Substitutions in a nanobody against a copper ABC transporter substrate-binding protein

The target was the copper ABC transporter substrate-binding protein from Enterobacteriaceae.

Target sequence: MLKHISHGDMNAASDASVQQVIKGTGIVKDIDMNSKKITISHEAIPAVGWPAMTMRFTFVNADDAINALKTGNHVDFSFIQQGNISLLKSINVTQS

Starting nanobody, numbered sequentially along the chain: QVQLVESGGGLVQAGGSLRLSCAASGFISNIVMMGWYRQAPGKQRELVAAIYSDGITYYADFVEGRFTISRGNAKNTVYLQMNSLSVEDTAVYYCATIIRLDPWDNYMYWGQGTQVTVSS

A model of the two together, with the target as the first chain:
């Protein structure tokens, strides 16, 4: 019988691009559930050449972490750069 | 909407030079930073050089003085002069910019990339 390539190998090729997960810290300035954007005033992120500034981050699903956010929260977060979008991968409220 | 168009990539022999150009167009009100990034296959994208609105420049350590970032008077144009190229510089080079739309919102835009291939 014909041997098959293991499942997953061909699917992994569609995800073969290396996406750097970038970490940052900051203060939540705005939460827009309609446009799925979290605005964060963040500290400098040297790994990507970003100064301290205010940026919009996109989330896909309003999970428990997103629904718990409040404007003014101090957060640790991570994101990837996907085209022109900074896509949020994680976000956690930290102590002020 | 902002669009970035890179040019100047190609094939070059080790020790050679290339000059990359990037032009930003669209609704550009206030550029915070323009920069060059690169990504080799199977590698993470990494910052190469940046120029900020105040004219300060930054270079990654691996540049080792070989590259120079500059802004043109052609409005919203940035260049990367790459000298003494080696095989390790082979990658797709991306232009990126951070644009401030108002005091609270900054957006990052990326070009589609230009291939640089350095042959030994």
């Amino acid at each position: 019988m014909l041997k098959h390539i293991s499942h997953g190998d061909m699917n992994a090729a569609s995800d073969a691009s290396v996406q750097q997960v970038i970490k940052g810290t900051g203060i939540v300035k705005d939460i827009d559930m309609n446009s799925k954007k979290i605005t964060i005033s963040h500290e400098a992120i040297p790994a990507v050449g970003w100064p301290a500034m205010t940026m919009r981050f996109t989330f896909v699903n309003a999970d428990d972490a997103i629904n718990a956010l409040k404007t003014g929260n101090h957060v640790d977060f991570s994101f990837i750069q996907q085209g022109n979008i900074s896509l949020l991968k994680s976000i956690n409220v930290t102590q002020s | 909407q902002v669009q970035l168009v890179e040019s100047g990539g190609g094939l070059v022999q080790a020790g050679g030079s290339l000059r990359l150009s990037c032009a930003a167009s669209g609704f550009i009100s206030n550029i915070v930073m323009m920069g060059w990034y690169r990504q080799a296959p199977g590698k993470q994208r990494e910052l190469v050089a940046a120029i900020y609105s105040d004219g300060i420049t930054y270079y990654a350590d691996f540049v080792e003085g070989r590259f120079t970032i500059s802004r043109g008077n052609a409005k919203n144009t940035v260049y990367l002069q790459m000298n003494s190229l080696s095989v390790e510089d082979t990658a797709v080079y991306y232009c990126a910019t951070i644009i401030r739309l108002d005091p609270w919102d900054n957006y990052m835009y990326w070009g589609q990339g230009t291939q640089v291939t350095v042959s030994s």

Nothing here was measured in the lab: the structures and the effects on binding are all computed predictions.

Step 1. I98->M + M108->S changed CDR3 of the starting nanobody, the first incumbent, which had no reliable placement on the target and so no contacts to assign. With this pair included, the binder was predicted to underperform the incumbent. The variant could not be placed reliably either, leaving no structural explanation, and it was dropped.

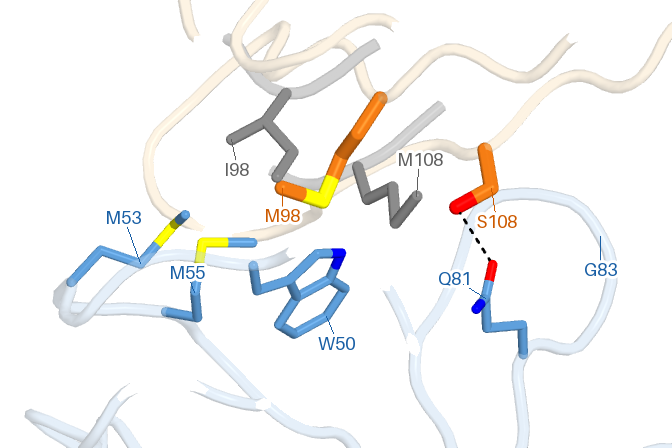
Binder substitutions I98->M + M108->S, with old side chains in gray, new ones in orange, and target W50, M53, M55, Q81 and G83 in blue. The close-ups each come from a single predicted structure, whose polar contacts are dashed; the discussion ignores those that don't recur across predictions.

Step 2. I98->L + L101->I swapped isomers at two CDR3 positions whose contacts were still unknown. The variant's affinity was estimated to be higher than the incumbent's, and both substitutions were kept. The binder now had a defined position, with its L98 against target W50 and M53 and its I101 making no consistent contact. Leucine's shape may suit that hydrophobic patch, although the pair did not separate the two effects.

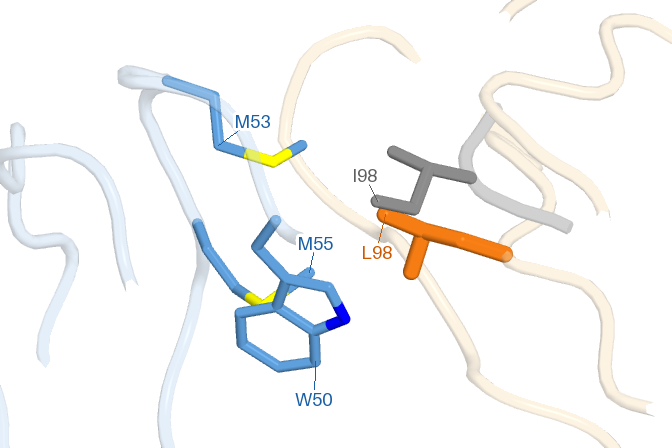
Binder I98->L beside target W50, M53 and M55.

Step 3. M108->D + Y109->F came next in CDR3. Binder M108 only grazed target V48, W50, Q81, G83 and N84, while binder Y109 lay against target N84 and hydrogen-bonded to it. Built from the incumbent, this variant was modelled as much the weaker binder and was discarded. It had no dependable placement. A charge near hydrophobic residues and the loss of the tyrosine hydroxyl were both plausible costs.

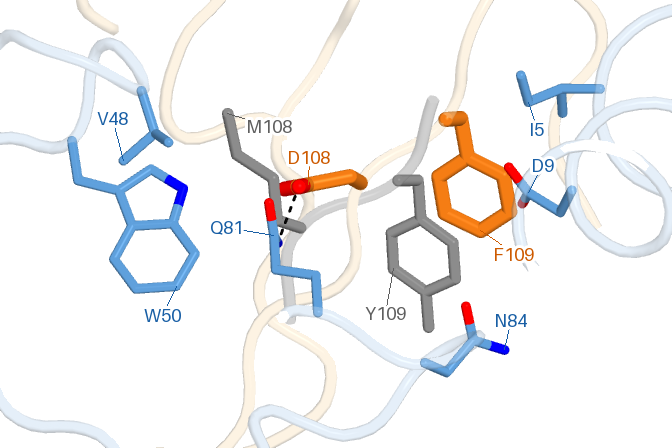
Binder M108->D + Y109->F with target residues including V48, W50, Q81 and N84.

Step 4. W104->K + M108->T replaced the CDR3 tryptophan lying across target strand residues T39, T54 and R56, along with the binder's loosely engaged methionine. Predicted binding was far lower, so the incumbent stayed. The binding geometry became uncertain. Lysine would have brought a positive charge near target R56, a likely penalty, but the threonine may also have contributed.

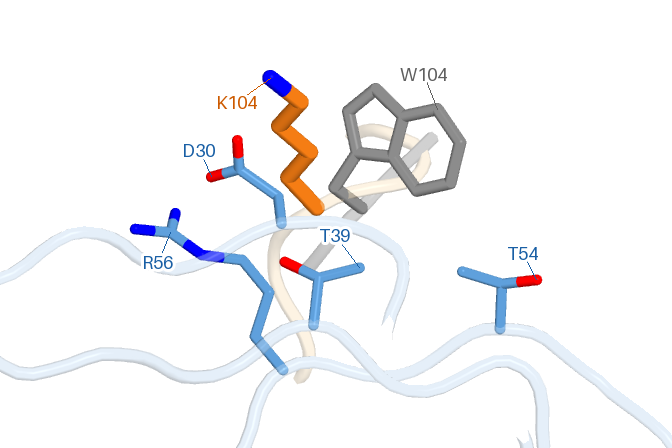
Binder W104->K with target D30, T39, T54 and R56.

Step 5. L98->Y + Y107->H altered the binder leucine resting on target W50 and M53 and the CDR3 tyrosine touching target N84. Introduced together, they compromised the predicted affinity and were not kept. No trustworthy contacts could be assigned. Tyrosine may have been too bulky for the leucine's site, though the histidine's share was unknown.

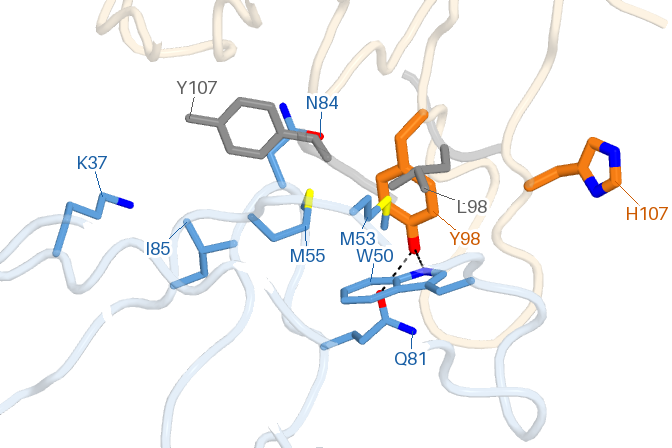
Binder L98->Y + Y107->H with target residues including W50, M53, M55 and N84.

Step 6. L98->D + D105->W changed the same leucine and the CDR3 aspartate that formed a salt bridge with target R56. In the computational screen, the pair was predicted to weaken binding greatly, and the incumbent remained. The variant found no convincing position on the target. Either change could account for that, since one put a charge at a hydrophobic patch and the other removed a charge pair.

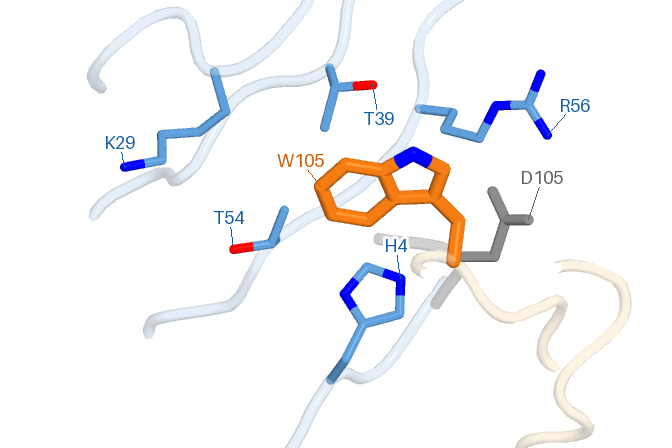
Binder D105->W with target residues including T39, T54 and R56.

Step 7. N106->Y replaced a CDR3 asparagine that sat against target M53 and M55 and hydrogen-bonded to the backbone of target T54. With this substitution, the binder was expected to outbind the incumbent by a wide margin, and it took over. Binder Y106 contacted the same methionines without that hydrogen bond, and binder M108 settled onto target W50. Methionines pair well with aromatic rings, so better coverage of them probably outweighed the lost bond.

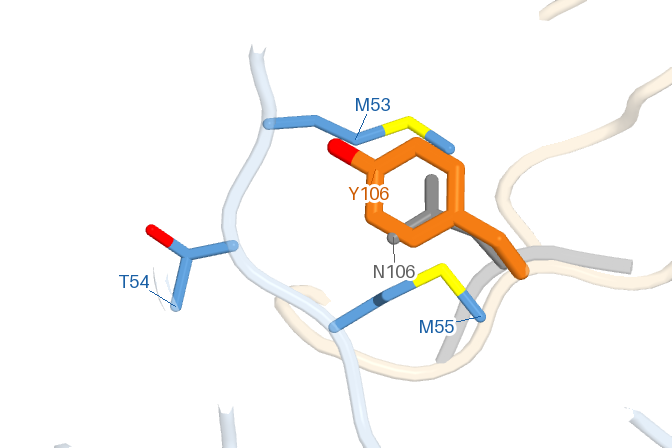
Binder N106->Y beside target M53, T54 and M55.

Step 8. Y58->K + W104->L changed a CDR2 residue with no lasting target contact and the binder tryptophan on target T39, T54 and R56, which by now also shared a backbone hydrogen bond with R56. Affinity was estimated to exceed the incumbent's, and both were carried forward. Binder L104 preserved those interactions, while binder K58 stayed unengaged. In the binder framework, Q39 and Q44 gained hydrogen bonds to the backbones of target V18 and Q19, respectively, and L47 met target V48. A smaller hydrophobic side chain apparently sufficed at binder position 104, but neither substitution could be credited alone.

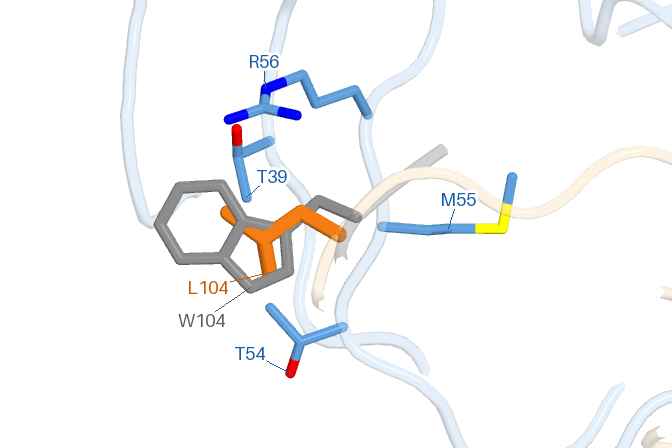
Binder W104->L beside target T39, T54, M55 and R56.

Step 9. L98->T put a small polar residue where the binder leucine met target W50 and M53. This variant of the incumbent was predicted to be by far the weaker binder and was dropped. Binder T98 touched and hydrogen-bonded to target W50 but no longer reached M53. The nanobody shifted, bringing its M108 onto target V48 while losing its V32 contact with target P51 and the new framework hydrogen bonds. A polar bond seemed a poor replacement for leucine's hydrophobic fit.

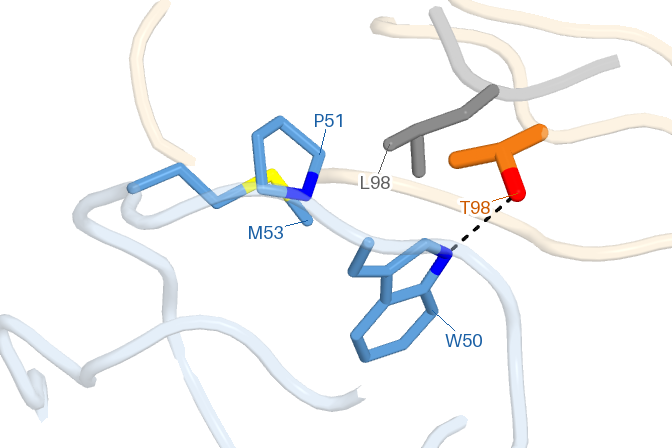
Binder L98->T beside target W50, P51 and M53.

Step 10. L104->N + Y107->M replaced the binder leucine on target T39, T54 and R56 and the binder tyrosine on target N84. Computed binding was much lower, and neither was kept. Binder M107 still reached target N84, but binder N104 touched only target T54 and lacked the backbone bond to R56. Contacts with target Q19, V48 and P51 were lost elsewhere. This pointed to the polar asparagine as the likelier cause, without isolating it.

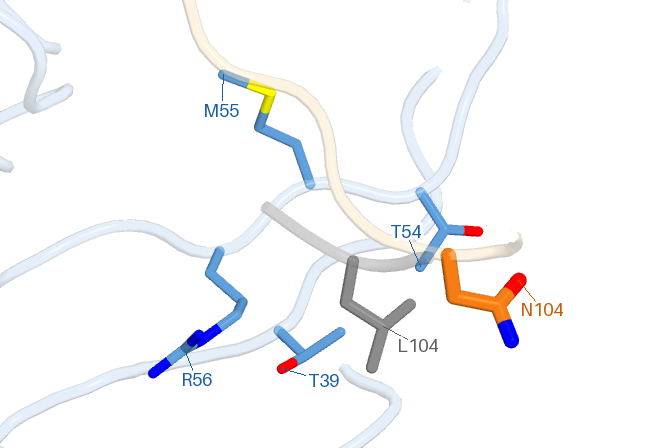
Binder L104->N with target T39, T54, M55 and R56.

Step 11. Y107->G + M108->F changed CDR3 neighbours that contacted target N84 and W50, respectively. Together they improved the predicted affinity, giving a new incumbent. Binder G107 only brushed target Q81, G83 and N84, while binder F108 lay against target W50 and made a backbone-to-backbone hydrogen bond with G83. The nanobody moved: its Y52 met target P51, its Y109 met target G83, and its Y106 gained a backbone hydrogen bond to target Q81. Binder Q39 and Q44 lost their contacts with target V18, Q19 and Q20. Glycine may have let the loop draw closer while phenylalanine supplied an aromatic partner for the tryptophan.

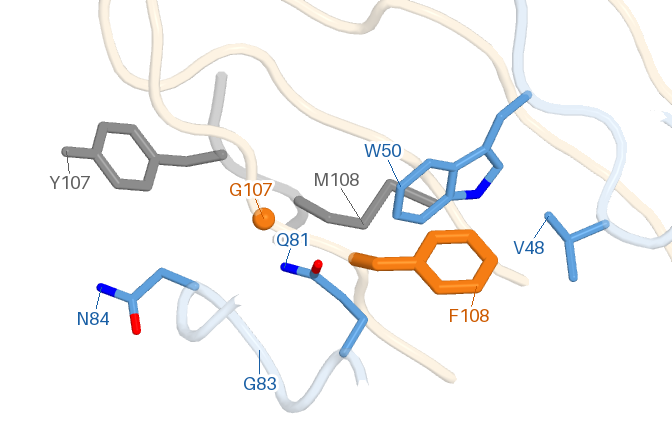
Binder Y107->G + M108->F with target V48, W50, Q81, G83 and N84.

Step 12. L98->F + Y109->H altered the binder leucine on target W50 and M53 and the binder tyrosine on target G83. The pair was predicted to weaken binding sharply and was discarded. Both new residues kept those partners, and binder H109 added a hydrogen bond to target N84. However, CDR1 residues V32 and M33 came off target P51 and G49. The larger phenylalanine might have propped that edge of the interface open.

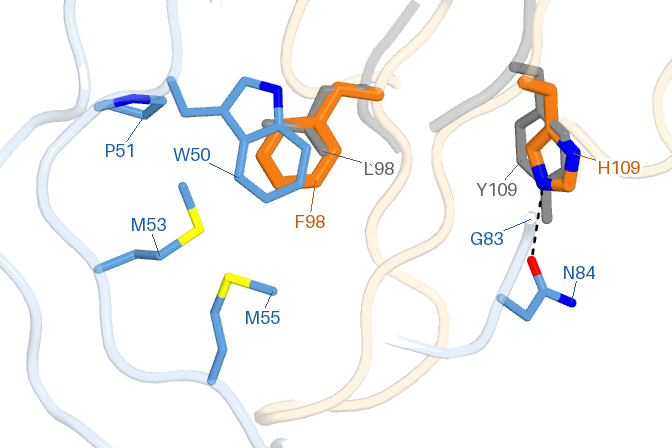
Binder L98->F + Y109->H with target W50, P51, M53, M55, G83 and N84.

Step 13. L98->V + Y106->A shortened the same leucine and the binder tyrosine covering target M53 and M55. Carrying both, the binder was expected to fall far short of the incumbent, which stayed. Binder V98 still touched target W50 and M53, but binder A106 retained only target M55 and lost the bond to Q81. The nanobody shifted, with its D105 now against target R56. Removing the aromatic ring was the more visible cost, though valine may have added to it.

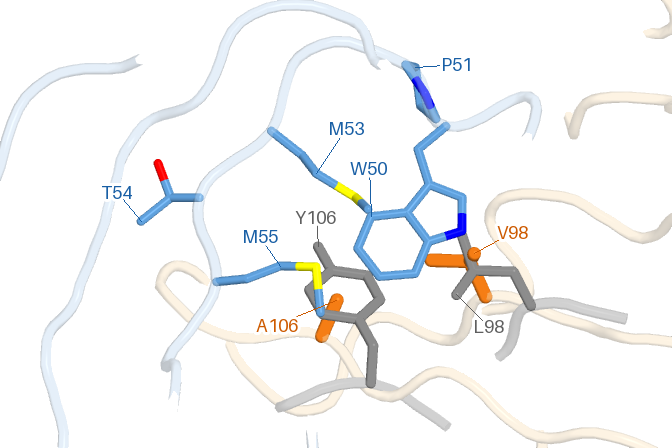
Binder L98->V + Y106->A with target W50, P51, M53, T54 and M55.

Step 14. I28->T + K58->Y changed a CDR1 residue and restored the original CDR2 tyrosine, at positions with no persistent target contact. Affinity was estimated to be close to that of the incumbent, which was retained. Binder T28 stayed unengaged, and binder Y58 only skimmed target P46. Both positions seemed peripheral, which hinted that the gain in step 8 owed more to W104->L.

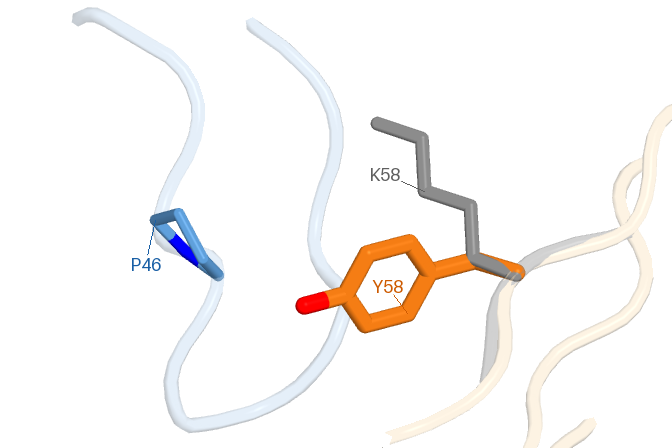
Binder K58->Y beside target P46.

Step 15. G107->S added a small side chain where the binder passed lightly over target Q81, G83 and N84. The resulting variant was modelled as a far weaker binder than the incumbent and was dropped. Binder S107 rested on target N84, while binder M33 lost target G49. These modest changes did not explain so large an effect. The loop may need a backbone shape or close approach that glycine allows most easily.

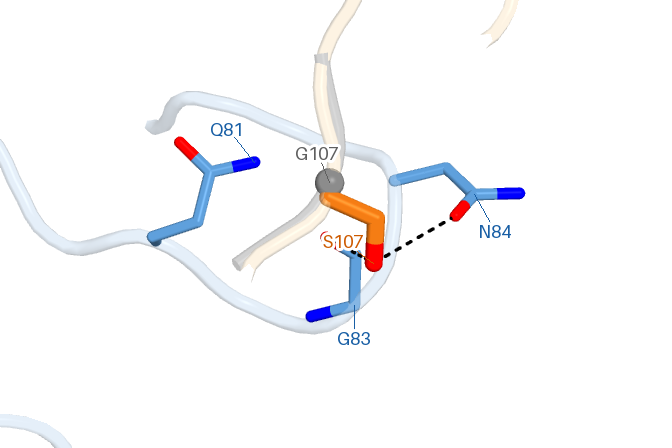
Binder G107->S beside target Q81, G83 and N84.

Step 16. L98->I + L104->D replaced two binder leucines, the first on target W50 and M53 and the second on target T39, T54 and R56. Predicted binding was lower, so both leucines stayed. Binder I98 kept its partners and added target P51, but binder D104 merely grazed target T39 and T54 and lost R56. The repositioned nanobody gained contacts with target Q20 and T54 while its CDR1 and CDR2 lost some with target G49 and P51. Aspartate seemed unable to replace a hydrophobic contact, even near an arginine, though isoleucine could also have cost something.

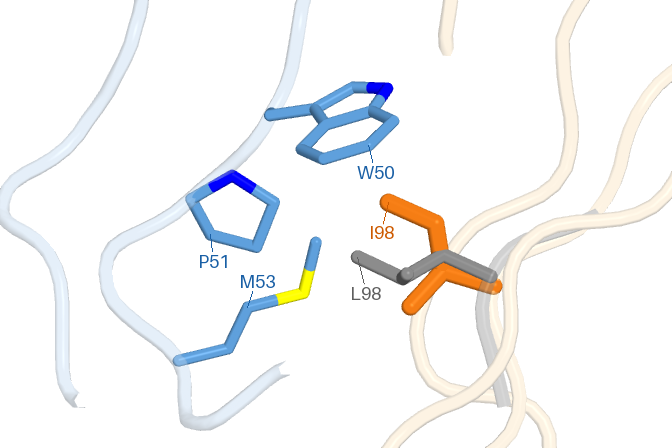
Binder L98->I with target W50, P51 and M53, the old binder overlaid on the new pose.

Step 17. Y106->N restored the original asparagine where the binder tyrosine covered target M53 and M55 and made a backbone hydrogen bond to Q81. On its own, it severely compromised the computed affinity, and tyrosine was retained. Binder N106 kept all the same partners, although binder Y52 lost target P51. Together with step 7, this suggested that the broad ring against the methionines mattered more than simply reaching them.

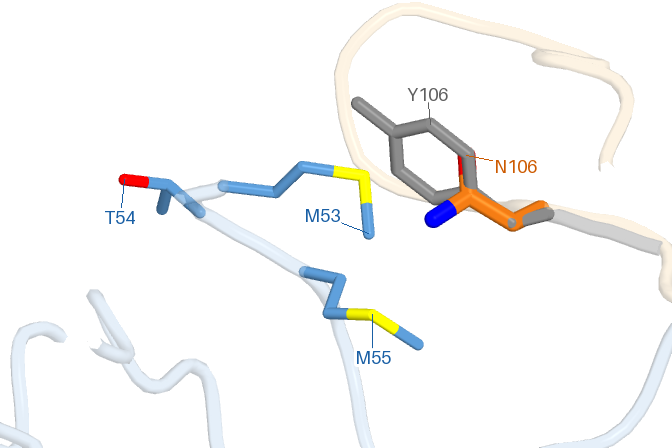
Binder Y106->N beside target M53, T54 and M55.

Step 18. Y52->F + G107->L changed the CDR3 glycine near target Q81, G83 and N84, plus a CDR2 tyrosine that lay on target G49 and P51 and hydrogen-bonded to the G49 backbone. The screen predicted much weaker binding, and the incumbent stood. Binder F52 kept only target P51, and binder L107 met target N84. The nanobody shifted, gaining contacts with target Q20, R56 and N84 but losing its hold on G83 and its bond to Q81. Both the missing hydroxyl and the bulk replacing glycine were plausible causes.

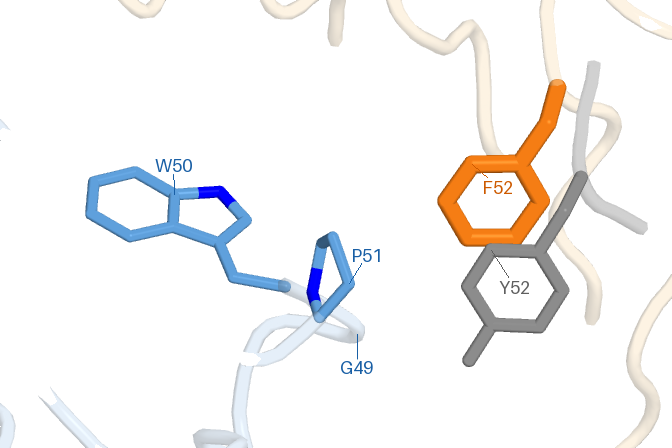
Binder Y52->F beside target G49, W50 and P51.

Step 19. L104->F put a ring in place of the binder leucine on target T39, T54 and R56. With it, the binder was predicted to track the incumbent closely, and leucine was kept. Binder F104 lost target T39 but retained T54, R56 and the backbone hydrogen bond. The site appeared to tolerate more than one hydrophobic shape.

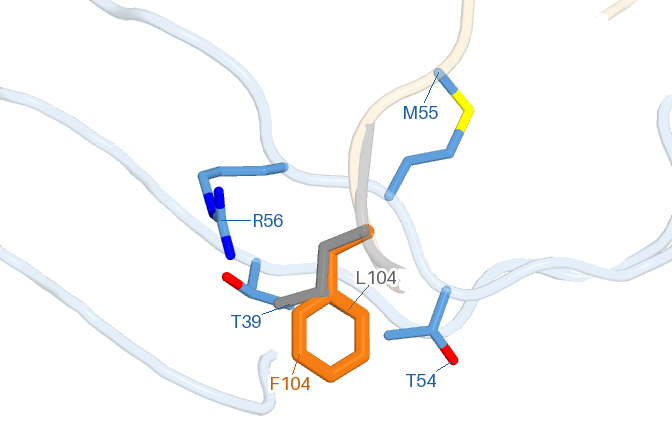
Binder L104->F beside target T39, T54, M55 and R56.

The best design overall was the incumbent from step 11, carrying Y58->K + I98->L + L101->I + W104->L + N106->Y + Y107->G + M108->F. It was predicted to bind far better than the starting nanobody, and its interface was modelled with confidence.

Final sequence: QVQLVESGGGLVQAGGSLRLSCAASGFISNIVMMGWYRQAPGKQRELVAAIYSDGITKYADFVEGRFTISRGNAKNTVYLQMNSLSVEDTAVYYCATLIRIDPLDYGFYWGQGTQVTVSS

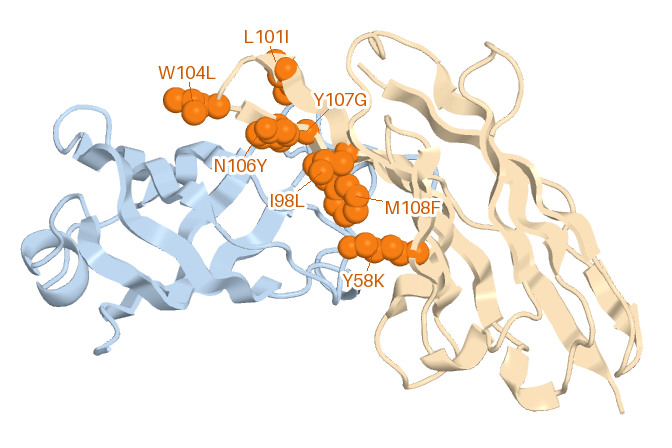
The whole final complex, with the target in pale blue, the binder in pale orange and side chains that differ from the start as orange spheres.

The predictions favored a binder whose CDR3 covers target W50, M53 and M55 with well-fitted hydrophobic and aromatic side chains. Single substitutions gave the clearest support to leucine at binder position 98, tyrosine at 106 and, beside it, glycine at 107. Phenylalanine at binder position 108 joined target W50 and G83, although it arrived only together with that glycine. At binder position 104, leucine or phenylalanine suited the strand surface around target T54 and R56, next to the salt bridge from binder D105 to that arginine.

Around this core, binder V32, M33, Y37, L47 and Y52 held the target loop from V48 to P51, with both tyrosines hydrogen-bonding to its backbone. Binder I101 and Y109 touched target N84 and G83, and binder R45 made a backbone hydrogen bond to target Q20. None of these supporting positions was changed alone, and binder positions 28 and 58 seemed to matter little.

The predictions disfavored replacing binder L98, shrinking Y106 or giving G107 a side chain. On the weaker evidence of paired substitutions, they also disfavored polar or charged residues at binder positions 104 and 108, and the loss of D105 or of the tyrosines at 52 and 109. An extra hydrogen bond did not rescue predicted binding when the hydrophobic fit was disturbed.